# Substitutions in a nanobody against a phosphopantetheine-binding protein

The target is a phosphopantetheine-binding protein from *Kitasatospora purpeofusca*.

Target sequence: MTETAATDTATATTAPVAPPWDATFEQLVREAVGQFPDGNELTMDLDFRSAGLDSLAVIELLTLVEETYGVVLPDELLTFETFATPGTLWATISGLTPEGH

Starting nanobody, numbered sequentially: QVQLVESGGGLVQAGGSLRLSCAASGSVSSLKWMGWYRQAPGKQRDFLAVIFSTGMELYADSVKGRFTISRDNAKNTAYLQMNSLKVEDTAVYYCAAQLRGRISELYWGQGTQVTVSS

In silico complex, binder last:
């Protein structure tokens, strides 16, 4: 009798390329972009503006990121480049966290 | 704490211009951004524009090209220049600001009425 079917199947079908960020970041970004389909991959180079991240969403995402990760973005990082893609945003956050690499 | 006081609202004809001011006082050295929202009767409060301490400006798509946000850091004052006003711009306009810190604190002014007549 197999005892591991539920866990093995779930882990085997996740992402083909592991993202550099955690599930919390994934959820925050998906909510900020709005109607982002659950089946579509959130890629490091996704253009946030083309994907639907408008100016209000940028402000809300900034607030959520700072609260969630306990960081305060310094002035030099409050730029359009930081909020251009998930990759640039995550790199900014991970560089500010105590446990970042 | 921070206090925000709006001024410059009033009655204006469609096609006209109006400039709103928001003076911040109190613990203003840690302001991250100042911005403008509006609320028409029976509607949700709508985002208009924000300006960060770095000078980065963000606008709602509905007002791009017509509204310009700016700030005077020496006076801790933000401005909203509104051009080509439409009757649909009639609302109470609110200044908002956020301080730097782990606990995000959002501050609001009491609002100033803008009425655009046809």
């Amino acid at each position: 009798m197999t005892e591991t079917a539920a866990t093995d199947t779930a882990t085997a079908t996740t992402a083909p390329v592991a993202p550099p960020w955690d599930a919390t970041f994934e959820q925050l970004v998906r909510e900020a972009v709005g109607q982002f389909p659950d089946g579509n991959e959130l890629t490091m180079d996704l253009d946030f503006r083309s994907a639907g991240l408008d100016s209000l969403a940028v402000i809300e995402l900034l607030t959520l990121v700072e609260e969630t990760y306990g960081v305060v973005l310094p002035d030099e990082l409050l730029t359009f480049e930081t909020f251009a893609t998930p990759g640039t945003l995550w790199a900014t956050i991970s560089g500010l966290t105590p446990e970042g690499h | 704490q921070v206090q925000l006081v709006e001024s410059g609202g009033g009655l204006v004809q469609a096609g006209g211009s109006l400039r709103l001011s928001c003076a911040a006082s109190g613990s203003v050295s840690s302001l991250k951004w100042m911005g403008w929202y509006r609320q028409a009767p029976g509607k949700q409060r709508d985002f208009l524009a924000v300006i960060f301490s770095t000078g980065m400006e963000l606008y709602a798509d509905s007002v791009k090209g017509r509204f310009t946000i700016s700030r005077d850091n020496a006076k801790n004052t933000a401005y909203l220049q509104m051009n080509s006003l439409k009757v649909e711009d009639t609302a109470v306009y609110y200044c908002a600001a956020q301080l730097r810190g782990r606990i995000s604190e959002l501050y609001w002014g009491q609002g100033t009425q803008v009425t655009v007549s046809s």

All structures and effects on binding described here are computed, not measured.

## Step 1: L58→Q and S104→H

Binder L58, in CDR2, lies against target S55, V58, I59 and F80, while S104 in CDR3 grazes target T63 and E67. The modelled interface deteriorates. The variant cannot be placed reliably, but polar glutamine probably suits the largely hydrophobic patch less well than leucine.

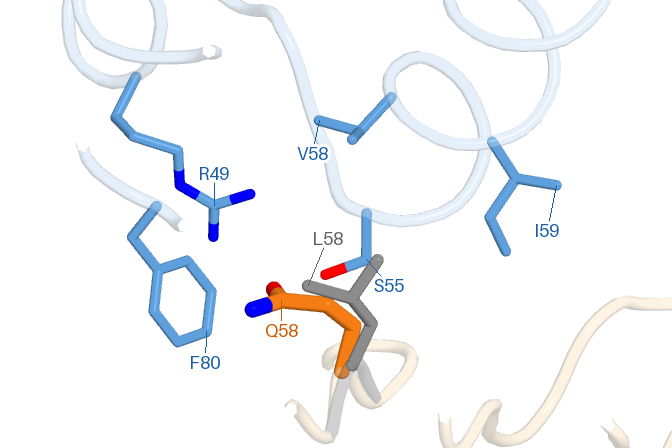
L58→Q overlaid on the incumbent's pose, with the old side chain gray, the new one orange, and target residues including V58, I59 and F80 blue. Throughout, dashed lines are the polar contacts of just the one model drawn; a bond that most other predictions lack is treated as absent in the text.

## Step 2: L58→R and Y59→S

Binder L58 changes again, along with its neighbor Y59, whose backbone hydrogen-bonds to target S55. The modelled interaction gets weaker, and the pose is uncertain. Serine retains the backbone groups, so burying a charge at position 58 seems the likelier problem.

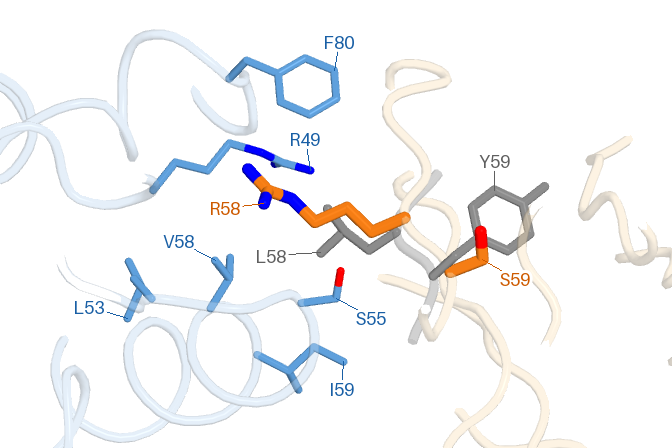
L58→R and Y59→S near target S55, V58, I59 and F80.

## Step 3: W33→M and E57→W

W33 in CDR1 rests on target I59, and E57 in CDR2 just reaches target F80. The result is a weaker modelled interaction with no dependable geometry. Methionine may cover I59 less well than a broad ring, or the new tryptophan may crowd its surroundings.

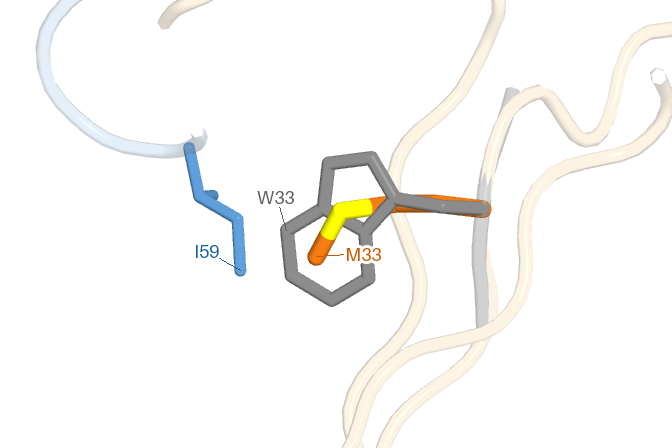
W33→M beside target I59, overlaid on the incumbent's pose.

## Step 4: L58→V and R100→V

Valine replaces both binder L58, on the hydrophobic patch, and R100 in CDR3, which forms a salt bridge with target D75. The modelled interface deteriorates. New contacts are unresolved, but valine has neither leucine's reach nor arginine's charge, and either loss could matter.

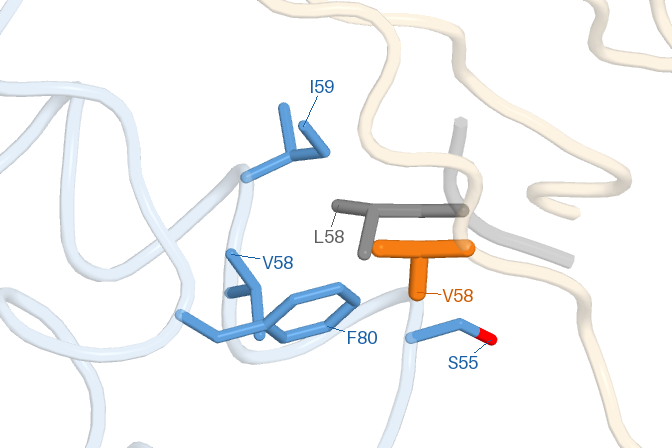
L58→V with target S55, V58, I59 and F80.

## Step 5: T54→F and S104→R

T54 in CDR2 sits against target D75, and binder S104 lightly touches target T63 and E67. With both enlarged, the modelled interaction weakens. No clear pose emerges, though a bulky nonpolar ring is plausibly a poor neighbor for the aspartate.

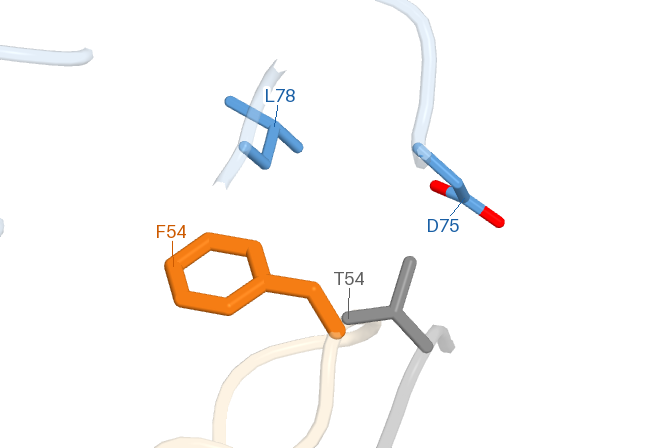
T54→F near target D75 and L78.

## Step 6: R100→L and G101→L

In CDR3, R100 pairs with target D75 and G101 brushes target V72. Two leucines here make the modelled interaction weaker and leave the placement uncertain. Losing the salt bridge or glycine's flexibility could account for this.

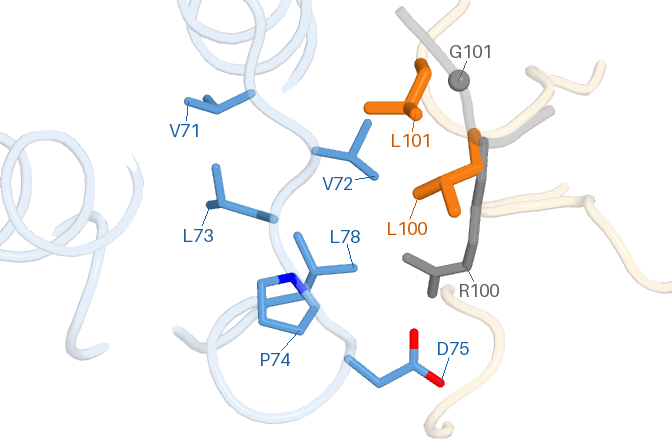
R100→L and G101→L overlaid on the incumbent's pose, near target V71 through D75 and L78.

## Step 7: S53→E and Y59→R

In CDR2, S53 hydrogen-bonds to target D75, as the backbone of Y59 does to target S55. The modelled interface deteriorates, so the starting design is still the incumbent. There is no trustworthy pose, but repulsion between the new glutamate and D75 is a reasonable guess.

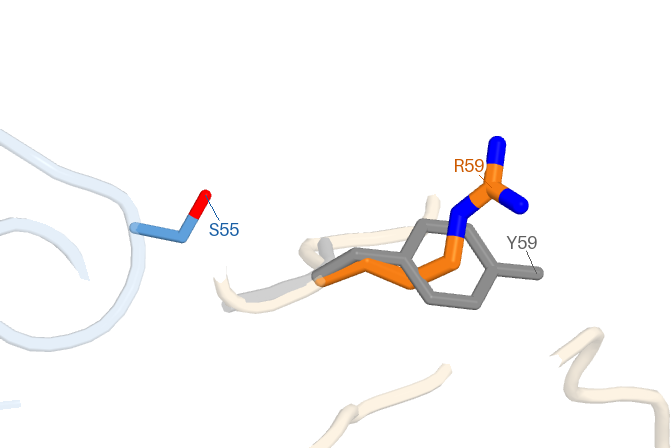
Y59→R beside target S55, overlaid on the incumbent's pose.

## Step 8: L31→I and S53→P

L31 in CDR1 has no consistent target contact, whereas binder S53 makes its hydrogen bond to target D75. The modelled interface improves greatly, and both substitutions enter the incumbent.

P53 now packs against D75, I31 remains off the target, and binder K32 gains contact with target L78. Proline may restrain CDR2 in a useful shape, while isoleucine may shift CDR1. This step cannot separate their contributions.

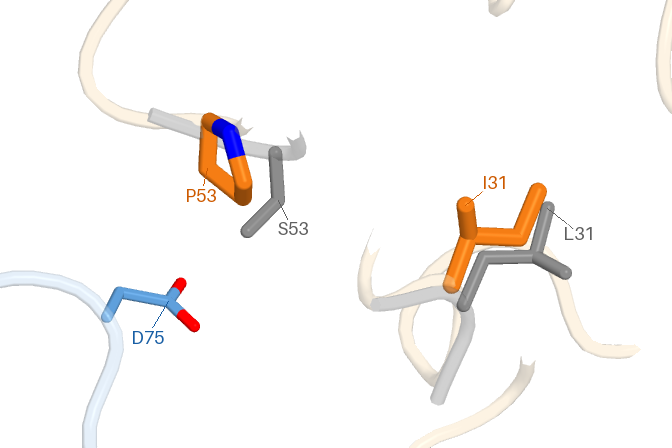
S53→P and L31→I, shown with target D75.

## Step 9: T54→W and Q98→D

In the new incumbent, binder T54 hydrogen-bonds to the backbone of target L78, and Q98 in CDR3 grazes target T63. The modelled interaction gets much weaker, with no reliable pose. Like phenylalanine earlier, tryptophan replaces threonine's small hydroxyl-bearing side chain with bulk that may not fit. The shorter, charged D98 could also contribute.

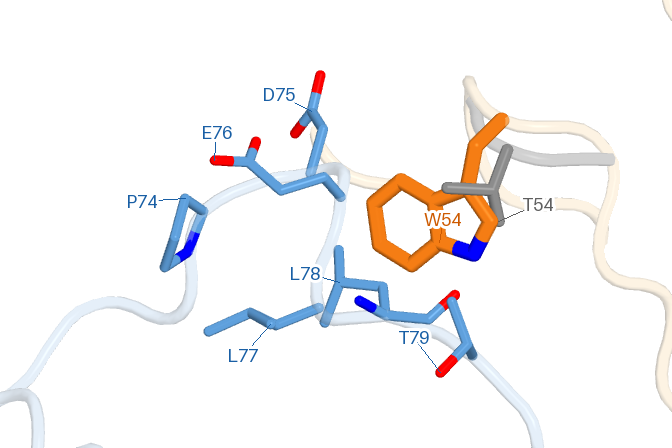
T54→W overlaid on the incumbent's pose, alongside target P74 through T79.

## Step 10: K32→Y and L58→N

K32 in CDR1 forms a salt bridge with target E66 and touches target L78. Binder L58 still covers the patch around target V58 and F80. The modelled interface deteriorates sharply. Although the new contacts are unknown, losing a charge pair while making a hydrophobic contact polar is a likely explanation.

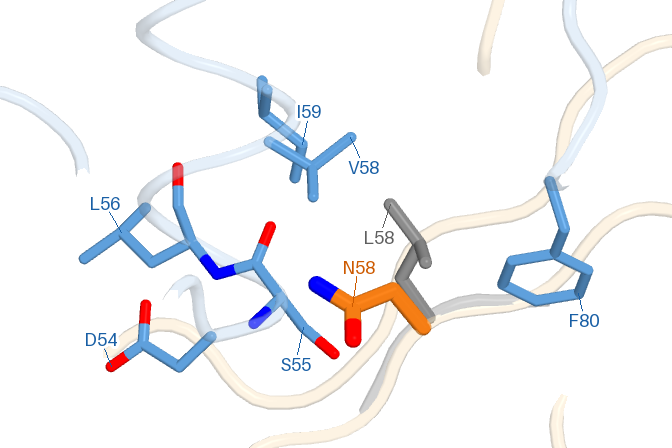
L58→N overlaid on the incumbent's pose, near target S55, V58, I59 and F80.

## Step 11: V50→F and I103→K

V50 in CDR2 touches target I59, and I103 in CDR3 leans on target E66. This pair weakens the modelled interaction and is dropped.

F50 keeps the I59 contact and binder F52 gains one, but framework F47 loses its own, suggesting that the larger ring redistributes the packing. K103 finds no stable partner, despite having the opposite charge to E66.

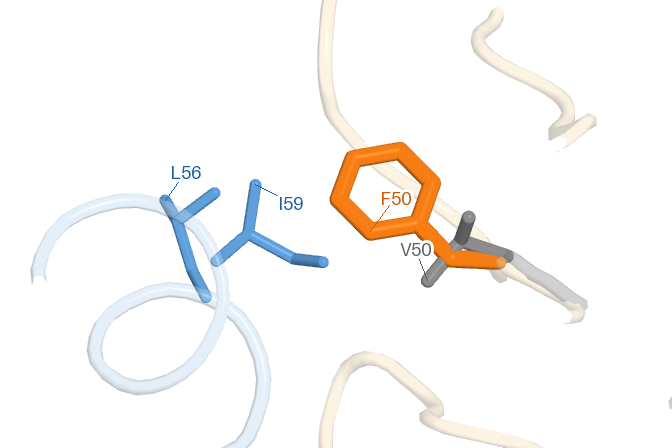
V50→F with target L56 and I59.

## Step 12: K32→R and L99→T

Binder K32 contacts target E66 and L78, while L99 in CDR3 has no lasting target contact. The modelled interaction gets stronger, and this variant becomes the incumbent.

R32 preserves the E66 salt bridge and lies against both target L62 and L78. Arginine's longer side chain and flat charged end may combine ion pairing with better packing. T99 stays off the target, although an indirect contribution is possible.

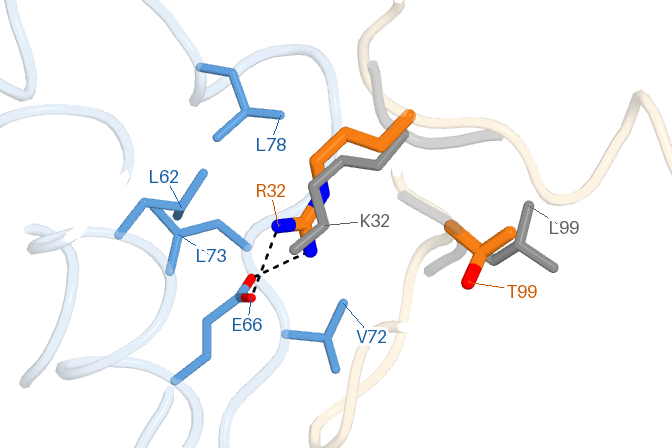
K32→R and L99→T, with target L62, E66 and L78.

## Step 13: P53→S and S104→G

Binder P53, resting on target D75, reverts to serine, and binder S104, which skims target T63, loses its side chain. The modelled interface deteriorates.

S53 restores the hydrogen bond to D75, binder T54 shifts its packing from target E76 to D75, and G104 makes no consistent contact. Both substitutions add backbone freedom, which may outweigh the recovered bond.

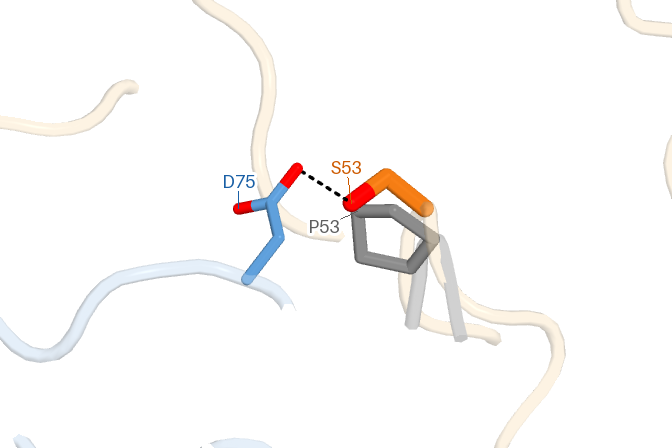
P53→S beside target D75.

## Step 14: I103→P and E105→V

In the current incumbent, neither I103 nor E105 of CDR3 holds steady contact with the target. The modelled interface improves, and both substitutions are carried forward.

The new residues also stay off the target, but nearby binder R102 gains packing against target V71 and V72. The effect therefore appears indirect, perhaps through a loop shape that presents R102 better.

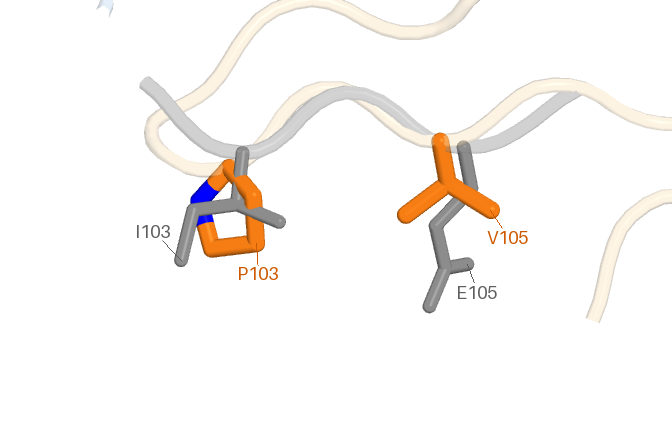
I103→P and E105→V, with no target residue close enough to draw.

## Step 15: R32→M and M56→S

Binder R32 pairs with target E66 and contacts target L62 and L78. M56 in CDR2 stretches across target L78, T79 and F80. A much weaker modelled interaction follows, without a credible pose. Position 32 loses its charge and position 56 most of its nonpolar surface, and either could be costly.

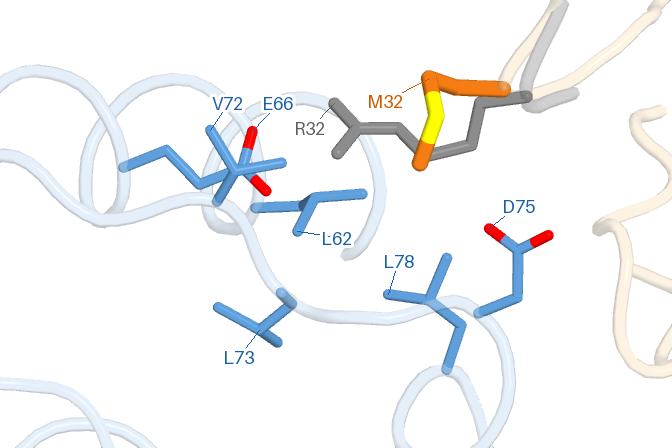
R32→M overlaid on the incumbent's pose, near target L62, E66 and L78.

## Step 16: R100→L and R102→Y

In CDR3, R100 forms the salt bridge to target D75, and R102 lies along the target loop at G70, V71 and V72. The modelled interface deteriorates markedly.

L100 only grazes V72, Y102 settles against target E67 and G70, and binder T54 picks up contact with D75. The lost salt bridge is a likely cause, consistent with steps 4 and 6, but reduced coverage of the loop may matter too.

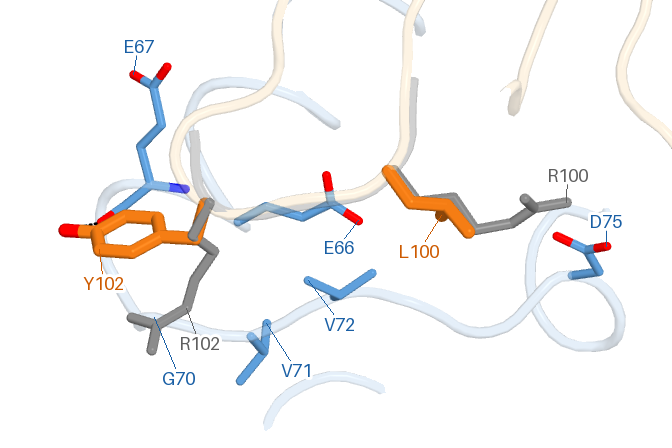
R100→L and R102→Y, with target E67, G70, V71, V72 and D75.

## Step 17: P53→S and Q98→E

Binder P53 sits against target D75, and binder Q98 hydrogen-bonds to target T63. The modelled interaction is essentially unchanged, and the incumbent stays.

S53 hydrogen-bonds to D75, and E98 maintains the bond to T63. Proline thus seems dispensable in this setting, unless glutamate offsets its loss. That cautions against attributing steps 8 and 13 to position 53 alone.

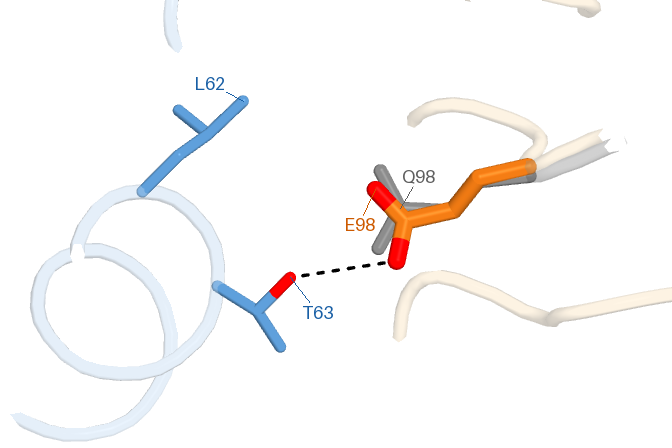
Q98→E near target L62 and T63.

## Step 18: L58→I and G101→N

Binder L58 contacts target S55, V58, I59 and F80, while binder G101 scarcely reaches target V72. The modelled interaction gets far weaker.

I58 keeps the same partners, and N101 has no stable one. Elsewhere, binder F47 loses target S55, and binder R102 loses target G70 and V71. Binder R100 gains target V72, and binder S104 packs and hydrogen-bonds with target E67. These mixed changes do not readily explain so large a loss. Isoleucine's branching near the backbone may fit poorly, or replacing glycine may distort CDR3.

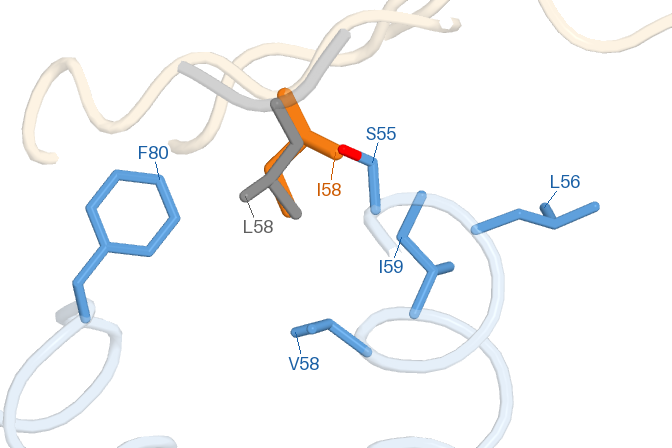
L58→I with target S55, L56, V58, I59 and F80.

## Step 19: R32→I and L58→M

Binder R32 engages target L62, E66 and L78, and binder L58 occupies the hydrophobic patch. The modelled interface deteriorates severely.

I32 only brushes arginine's partners and cannot form the salt bridge. M58 keeps target S55, V58 and F80 but misses I59. Binder R100 takes over target V72 from R102 and hydrogen-bonds to the backbone of target L73, apparently too little to offset the losses.

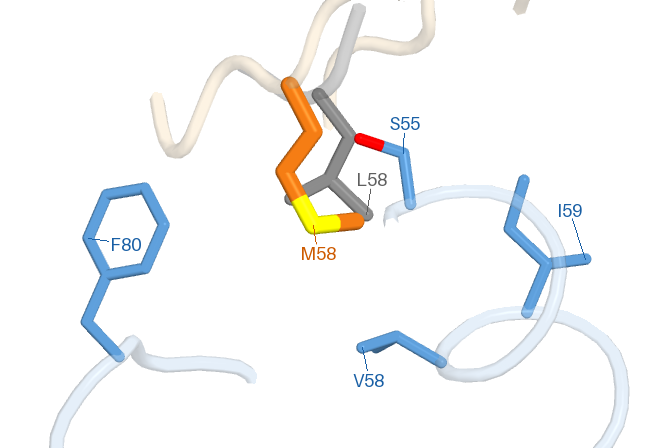
L58→M with target S55, V58, I59 and F80.

## The final design

The best design is the incumbent from step 14, carrying L31→I, K32→R, S53→P, L99→T, I103→P and E105→V. Its modelled interaction is much stronger than that of the starting design, though the interface is predicted with only moderate confidence.

Final sequence: QVQLVESGGGLVQAGGSLRLSCAASGSVSSIRWMGWYRQAPGKQRDFLAVIFPTGMELYADSVKGRFTISRDNAKNTAYLQMNSLKVEDTAVYYCAAQTRGRPSVLYWGQGTQVTVSS

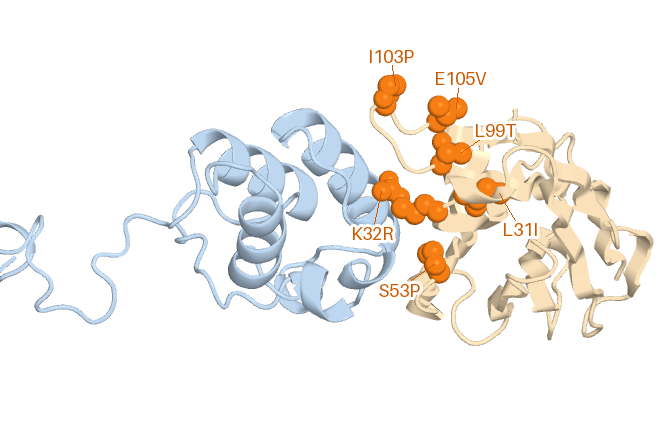
The final complex, with the target pale blue, the binder pale orange, and side chains that differ from the start as orange spheres.

## What this target wants from a binder

The predictions favor close hydrophobic packing on the target's helical surface. Binder L58 covers target S55, V58, I59 and F80, while binder W33, F47 and V50 converge on I59. Binder F52 extends the cover to target L62 and L78, and binder M56 to target L78 through F80. Leucine appears preferred at binder position 58: every variant replacing it fares worse, even with another hydrophobic residue, although each also carries a second substitution.

Around this core, the predictions favor positive side chains facing the target's acids, with binder R32 at E66 and R100 at D75. They also favor a small hydrogen-bonding residue at binder position 54, a polar partner for target T63 at position 98, and binder R102 along target G70 through V72. Binder position 53 accommodates proline or, in some settings, serine. Residues without target contacts, such as P103 and V105, may help by shaping CDR3.

The changes to avoid, on this paired evidence, are polar or smaller side chains in the binder's hydrophobic contacts, aromatic bulk at 50 or 54, an acid at 53, loss of positive charge at 32 or 100, and larger residues in place of G101.